# Fitting a nanobody to a Tim44-like domain

Oily and charged side chains lie close together on this site, so a binder must cover the first without leaving the second unpaired. The target is a Tim44-like domain-containing protein from Burkholderiaceae. All structures and effects here come from comparing computer predictions, not from measurement.

Target: MKNDKRTDSFLTFARTSFLLMQRLWDAGDMEQIRKLVSARLQSRLERDLAARGDRINHTEVKRLDLELIPNSADEIGATVSVRFRGEMREDTDAAIERFEDIWHFLRIDNNEDGWQIDDIEIVI

Starting nanobody: QVQLQESGGGLVQAGGSLRLSCAASGSLDGIYIMGWYRQAPGKEREFVAGIGSGGYAVYADSVKGRFTISRDNAKNTVYLQMNSLKPEDTAVYYCAVTFSSFGDRKPPTASNVDYWGQGTQVTVSS

A model of the two together, with the target as the first chain:
Amino acid sequence: MKNDKRTDSFLTFARTSFLLMQRLWDAGDMEQIRKLVSARLQSRLERDLAARGDRINHTEVKRLDLELIPNSADEIGATVSVRFRGEMREDTDAAIERFEDIWHFLRIDNNEDGWQIDDIEIVI
Amino acid sequence: QVQLQESGGGLVQAGGSLRLSCAASGSLDGIYIMGWYRQAPGKEREFVAGIGSGGYAVYADSVKGRFTISRDNAKNTVYLQMNSLKPEDTAVYYCAVTFSSFGDRKPPTASNVDYWGQGTQVTVSS
């Protein structure tokens, strides 16, 4: 399947979203996170952040490769899924580990360029 | 609290097939992987296959191409279709759930499992 300009543009947006979410999560900035995610995902992230407590996290993304996942169940282009693979250090003293996530983006009604993160699957 | 109930184990000849089921009760809210580990006598439990909260599947190398994991969201049940079975697949198979979070990713190892099923014996004769 050939890449085109729409795919490249979406993958650029997805990369930016991934890196922004890591920064916001590290800072515990739930106010800004709420603006990026669906209500469903927001509730989970609020619980996870509360469990982390007061510590500020320091994630370093060392490599980040993206791949658009074909979604044959998406009849109207309402959902786009992206595989994120790479290497990261999840906190200052952590080892560099490989990771793979699948993020599901959902189009915001009445906004052709508006997307929210609807679900995150952590593969490894 | 999550309770896991396995079914579908048994005795099968090499080259045969078997389908395991695991029904979950309780709350499976959040980011998780649900799947299967197995333990042969005298060995550690090892990851076999898992399926994430959004439906993406992952497999151990030893079973890729032979086993397929799937999920019925309406029944909150995962299935492991095991084809081309070998005597080396003989083990107790355990259903398992591991919760992960954004910022605390857990690899699929037995020490990271939050909930275990009771196990079901799979025996593959030569």

Numbering is sequential along each chain, not by an antibody scheme. Each step changes the template, the best nanobody so far. Changed residues belong to the nanobody, and their contacts to the target.

## Along the target's strands

Q: What happens with Gly54 to His and Ser100 to Ala? Gly54's backbone hydrogen-bonds to target Glu121, and Ser100 rests on Ile122.

A: Predicted binding is weaker. No reliable pose emerges, leaving the cause unclear.

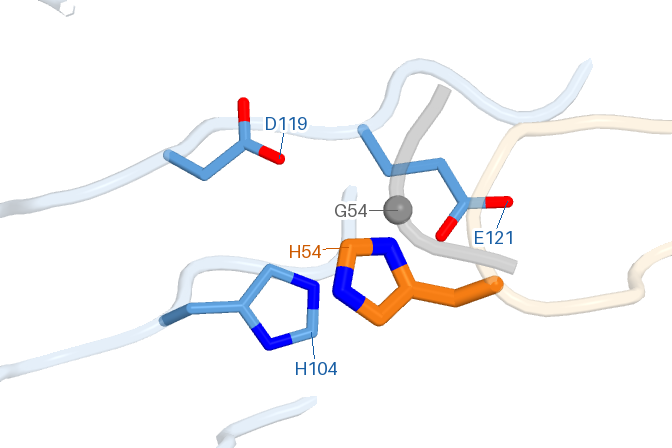
Gly54 to His near target His104, Asp119 and Glu121, with the old side chain gray, the new orange and the target blue. The close-ups each come from a single predicted structure, whose polar contacts are dashed; the text goes by what most predictions agree on, which may be fewer bonds.

Q: Gly30 grazes target Arg44. Tyr56 bonds to Arg83 and Glu121 and covers Ile102 and Val123. Arg105 pairs with Glu90 and Asp101 and touches Met88 and Ile122. What about Gly30 to His, Tyr56 to Ile and Arg105 to Ser?

A: These are predicted to impair binding. The placement is uncertain, but serine cannot replace arginine's salt bridges.

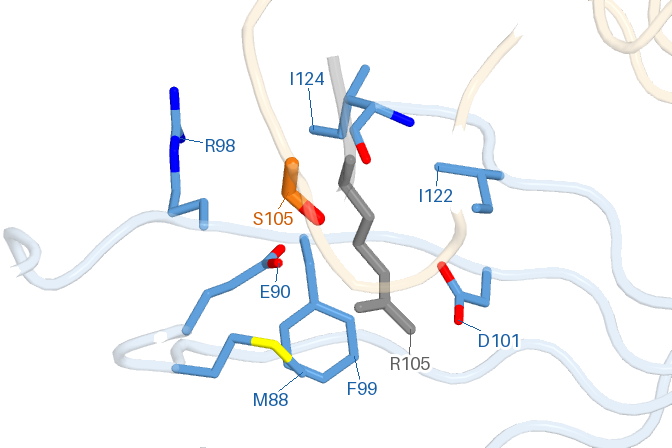
Arg105 to Ser, overlaid on the earlier pose near target Glu90 and Asp101.

Q: How do Gly54 to Arg and Ser100 to Gln fare, at the same contacts with target Glu121 and Ile122?

A: The modelled interface improves, and this becomes the template. Arg54 keeps the backbone bond, lies against His104 and forms a salt bridge with Asp119, despite the like charge of nearby Arg40. Gln100 stays on Ile122. The new charge pair probably helps, though neither change is tested alone.

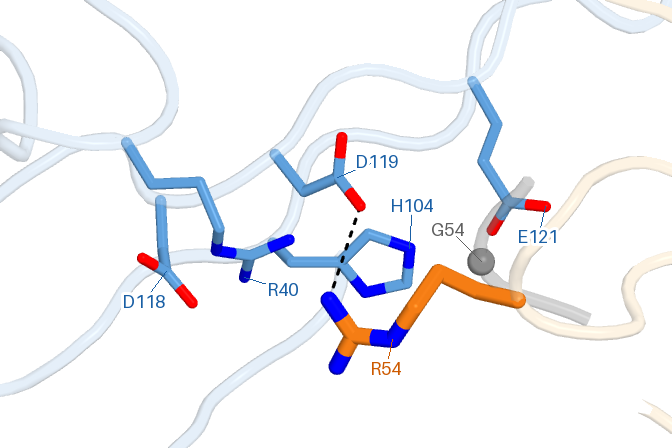
Gly54 to Arg beside target Arg40, His104, Asp119 and Glu121.

## Between helices and strands

Q: Asp29 pairs with target Arg47, Tyr56 now lies on Ile69 and Ile102, and Phe102 nestles among Met21, Gln22, Trp25, Leu45, Trp103 and Ile120. What follows Asp29 to Glu, Tyr56 to Ser and Phe102 to Tyr?

A: Predicted binding is essentially unchanged, so the template stays. Glu29 loses the salt bridge, Ser56 trades packing for hydrogen bonding to Glu121, and Tyr102 bonds to Gln22. Gains and losses may cancel.

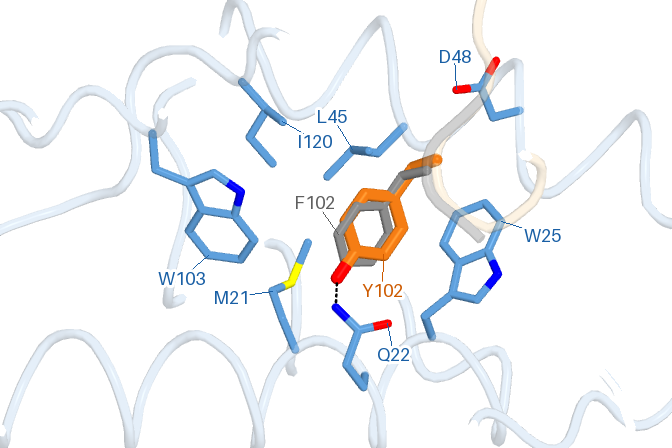
Phe102 to Tyr among target Gln22, Trp25 and Leu45.

Q: With Ile31 on target Ile122 and Tyr56 on Ile69 and Ile102, what do Ile31 to Val and Tyr56 to His do?

A: The modelled interface holds level, and neither is kept. Val31 shifts to Arg44, while His56 covers Ile102 and Val123, perhaps standing in as another flat ring.

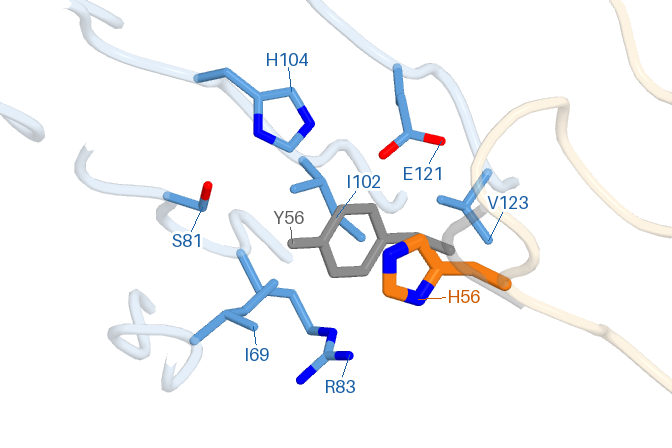
Tyr56 to His near target Ile69, Ile102 and Val123.

Q: Phe102 fills the pocket by target Trp25, and Arg105 pairs with Glu90 and Asp101. What about Phe102 to Leu and Arg105 to Gln?

A: Predicted binding is much weaker, with no dependable pose. Losing the ring, the charge or both could be responsible.

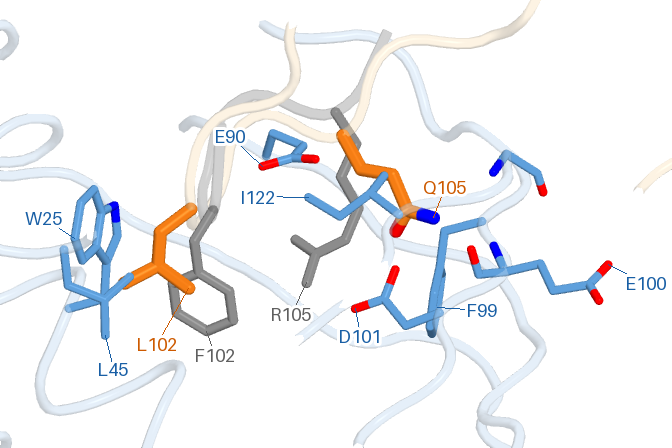
Phe102 to Leu and Arg105 to Gln, overlaid on the earlier pose near target Trp25, Glu90 and Asp101.

Q: Asp29 pairs with target Arg47, and Arg105 with Glu90 and Asp101. What results from Asp29 to Lys and Arg105 to Phe?

A: The modelled interface deteriorates sharply. The pose is unresolved, but lysine would likely repel Arg47, and phenylalanine offers the acids no partner.

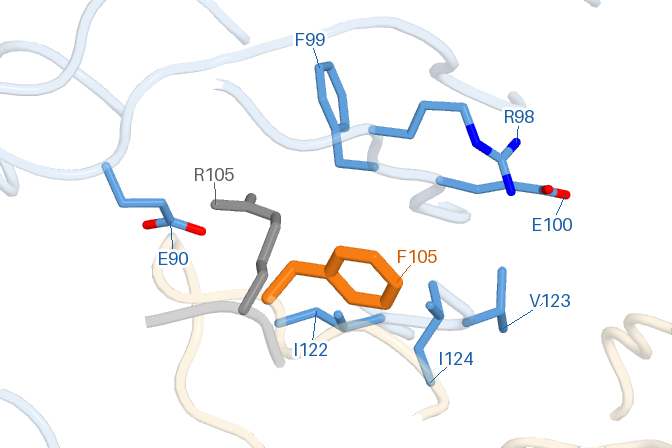
Arg105 to Phe, overlaid on the earlier pose near target Glu90, Phe99 and Ile122.

## The CDR3 loop and its neighbors

Q: Gly103 brushes target Trp25, Asn57 and Glu90, while Pro108 sits on Ile124. How do Gly103 to Tyr and Pro108 to Ile fare?

A: They are predicted to diminish binding greatly. No trustworthy pose results; the loop's shape may depend on glycine's flexibility or proline's rigidity.

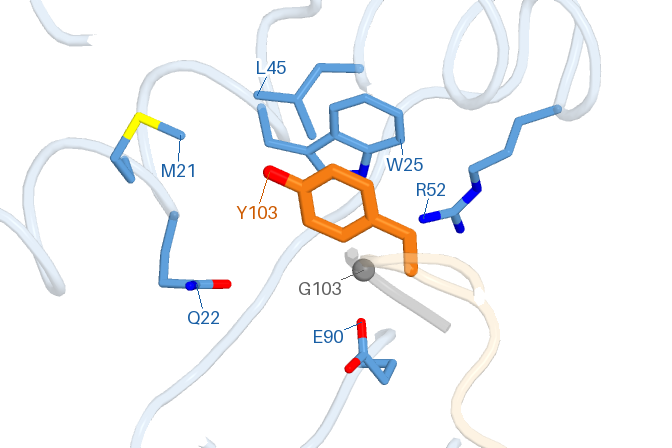
Gly103 to Tyr near target Trp25, Arg52 and Glu90.

Q: Arg54 pairs with target Asp119, and Phe102 lies against Trp25 and Leu45. What about Arg54 to Gly with Phe102 to Tyr?

A: Predicted binding is weaker. Tyr102 again bonds to Gln22, but Gly54 keeps only the backbone bond to Glu121. The missing salt bridge is the likelier cause.

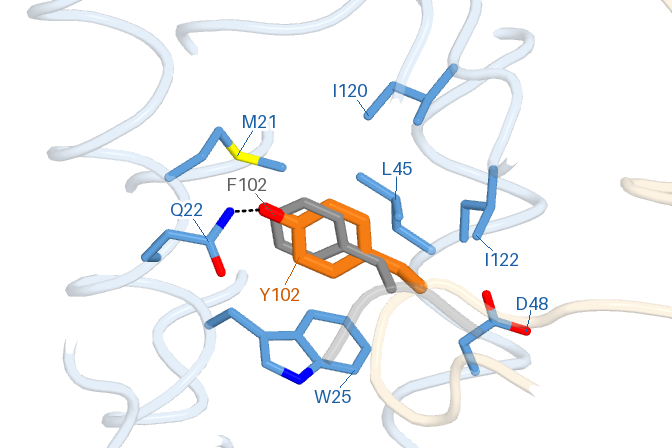
Phe102 to Tyr near target Met21, Gln22 and Trp25.

Q: Gln100 touches target Ile122, and Ser101 skims Trp25, Asp48 and Ile122. What follows Gln100 to Tyr and Ser101 to Tyr?

A: The pair is predicted to impair binding severely. The model finds no convincing placement, possibly because adjacent tyrosines crowd the loop.

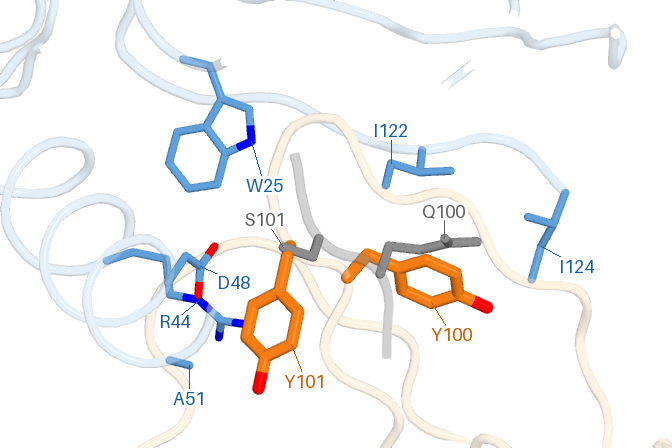
Gln100 to Tyr and Ser101 to Tyr near target Trp25, Asp48 and Ile122.

Q: Ile31 rests on target Ile122, and Ser101 lies loosely by Asp48. What do Ile31 to Phe and Ser101 to His do?

A: They are predicted to boost binding, and both enter the template. Phe31 spans Leu41, Arg44, Leu45, Ile120 and Ile122, while His101 hydrogen-bonds to Asp48. Fuller coverage of the oily patch and the new polar bond may both contribute.

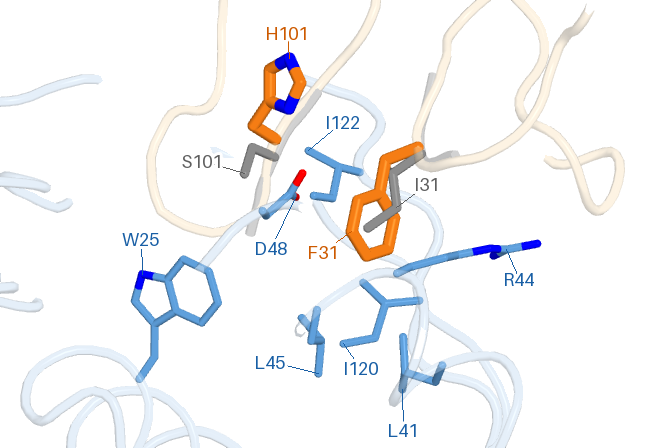
Ile31 to Phe and Ser101 to His among target Leu41, Leu45, Asp48 and Ile122.

## Across the binding face

Q: Ile33 and Val58 touch target Val123, and Phe102 now contacts Trp25, Leu45, Ile122 and Asp48. What about Ile33 to Arg, Val58 to Asn and Phe102 to Tyr?

A: Predicted binding is much stronger, giving a new template. Arg33 forms a salt bridge with Glu121, both it and Asn58 touch Val123, and Tyr102 bonds to Gln22. Earlier steps with Tyr102 brought no net gain, which suggests Arg33 matters, though none of these changes is isolated.

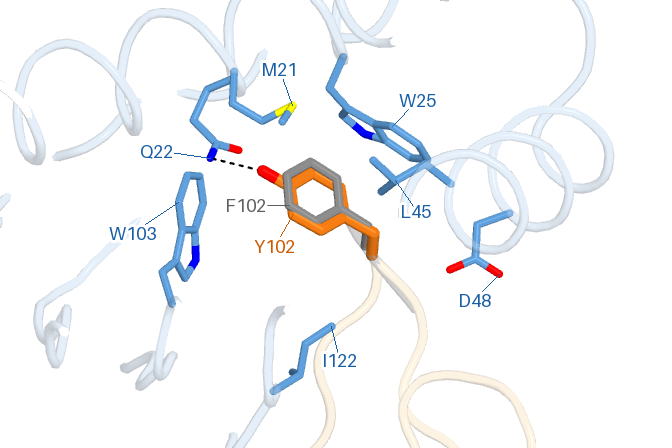
Phe102 to Tyr beside target Gln22, Trp25, Leu45 and Asp48.

Q: Ser53 grazes target Asp119 and Glu121, Tyr102 lies against Gln22, Trp25 and Leu45, and Pro108 meets Ile124. What follows Ser53 to Lys, Tyr102 to Arg and Pro108 to Ala?

A: The modelled interface deteriorates markedly. Arg102 pairs with target Asp101 but leaves Leu45, Ala108 releases Ile124, and Lys53 hardly reaches Glu121. The new salt bridge apparently cannot repay the lost packing.

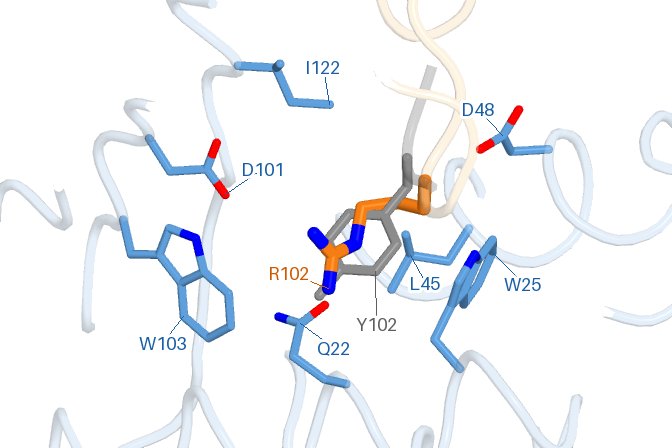
Tyr102 to Arg near target Trp25, Leu45 and Asp101.

Q: Gly30 skims target Arg44, and Arg54 now pairs with Asp118 and Asp119. Tyr56 covers Ile69, Ile102 and Val123 and bonds to Arg83, Glu100 and Glu121. How do Gly30 to Asn, Arg54 to Leu and Tyr56 to Asn fare?

A: Predicted binding is far weaker. Asn30 merely brushes Arg40, Leu54 retains only His104, and Asn56 only Ile102 and Glu121. Since position 56 varied earlier without net cost, the lost charge at 54 is the stronger suspect.

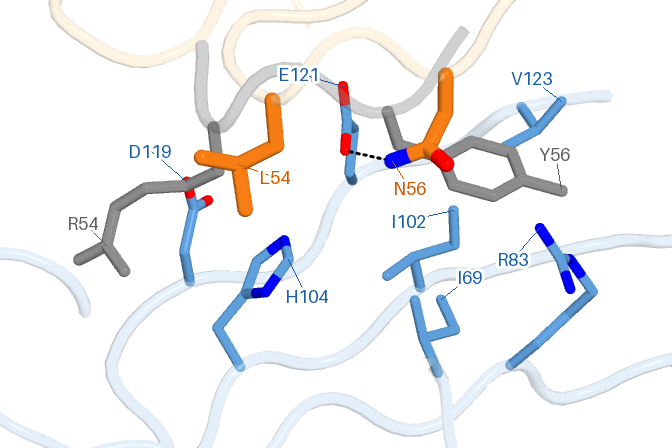
Tyr56 to Asn and Arg54 to Leu near target Arg83, Ile102, His104 and Asp119.

Q: Arg105 pairs with target Glu90 and Asp101 and lies on Met88, Ile122 and Ile124, which Pro107 also touches. What about Arg105 to Lys and Pro107 to Leu?

A: These are predicted to diminish binding substantially. Lys105 holds only Asp101 and Ile124, and Leu107 makes no lasting contact. Arginine's broad tip, proline's stiffness or both may be needed.

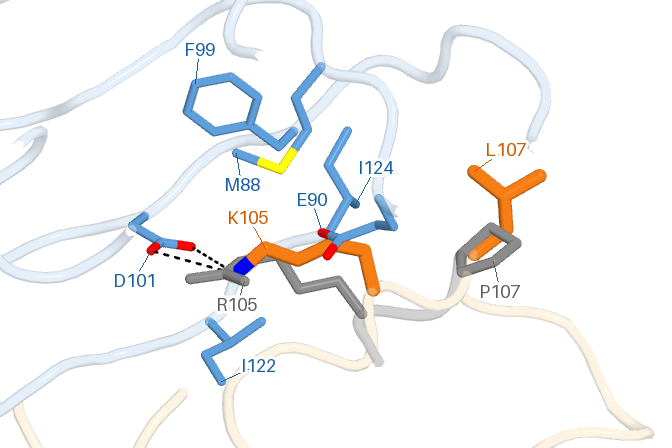
Arg105 to Lys and Pro107 to Leu near target Glu90, Asp101 and Ile124.

## What the target wants

The best design comes from the step introducing Arg33, Asn58 and Tyr102, and also carries Phe31, Arg54, Gln100 and His101. Its interface is confidently modelled, and predicted binding is much stronger than at the start.

Final nanobody: QVQLQESGGGLVQAGGSLRLSCAASGSLDGFYRMGWYRQAPGKEREFVAGIGSRGYANYADSVKGRFTISRDNAKNTVYLQMNSLKPEDTAVYYCAVTFQHYGDRKPPTASNVDYWGQGTQVTVSS

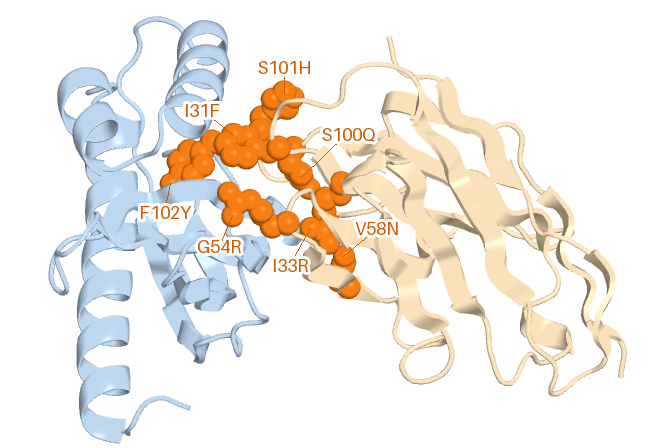
The final complex, with the target pale blue, the nanobody pale orange and side chains differing from the start as orange spheres.

The predictions favor arginines facing the target's acidic strands: nanobody position 33 toward Glu121, 54 toward Asp118 and Asp119, and 105 toward Glu90 and Asp101. They favor aromatic rings at 31 and 102 against the oily surface around target Leu45, and a hydrogen-bonding histidine at 101 for Asp48. Nanobody Asp29 suits target Arg44 and Arg47, and Tyr56 packs broadly, though both seem more negotiable.

They disfavor combinations that remove those arginines, replace the ring at 102, put tyrosines at both 100 and 101, or disturb the nanobody's Gly103, Pro107 and Pro108. Because changes always came in groups, each single-position preference remains an inference.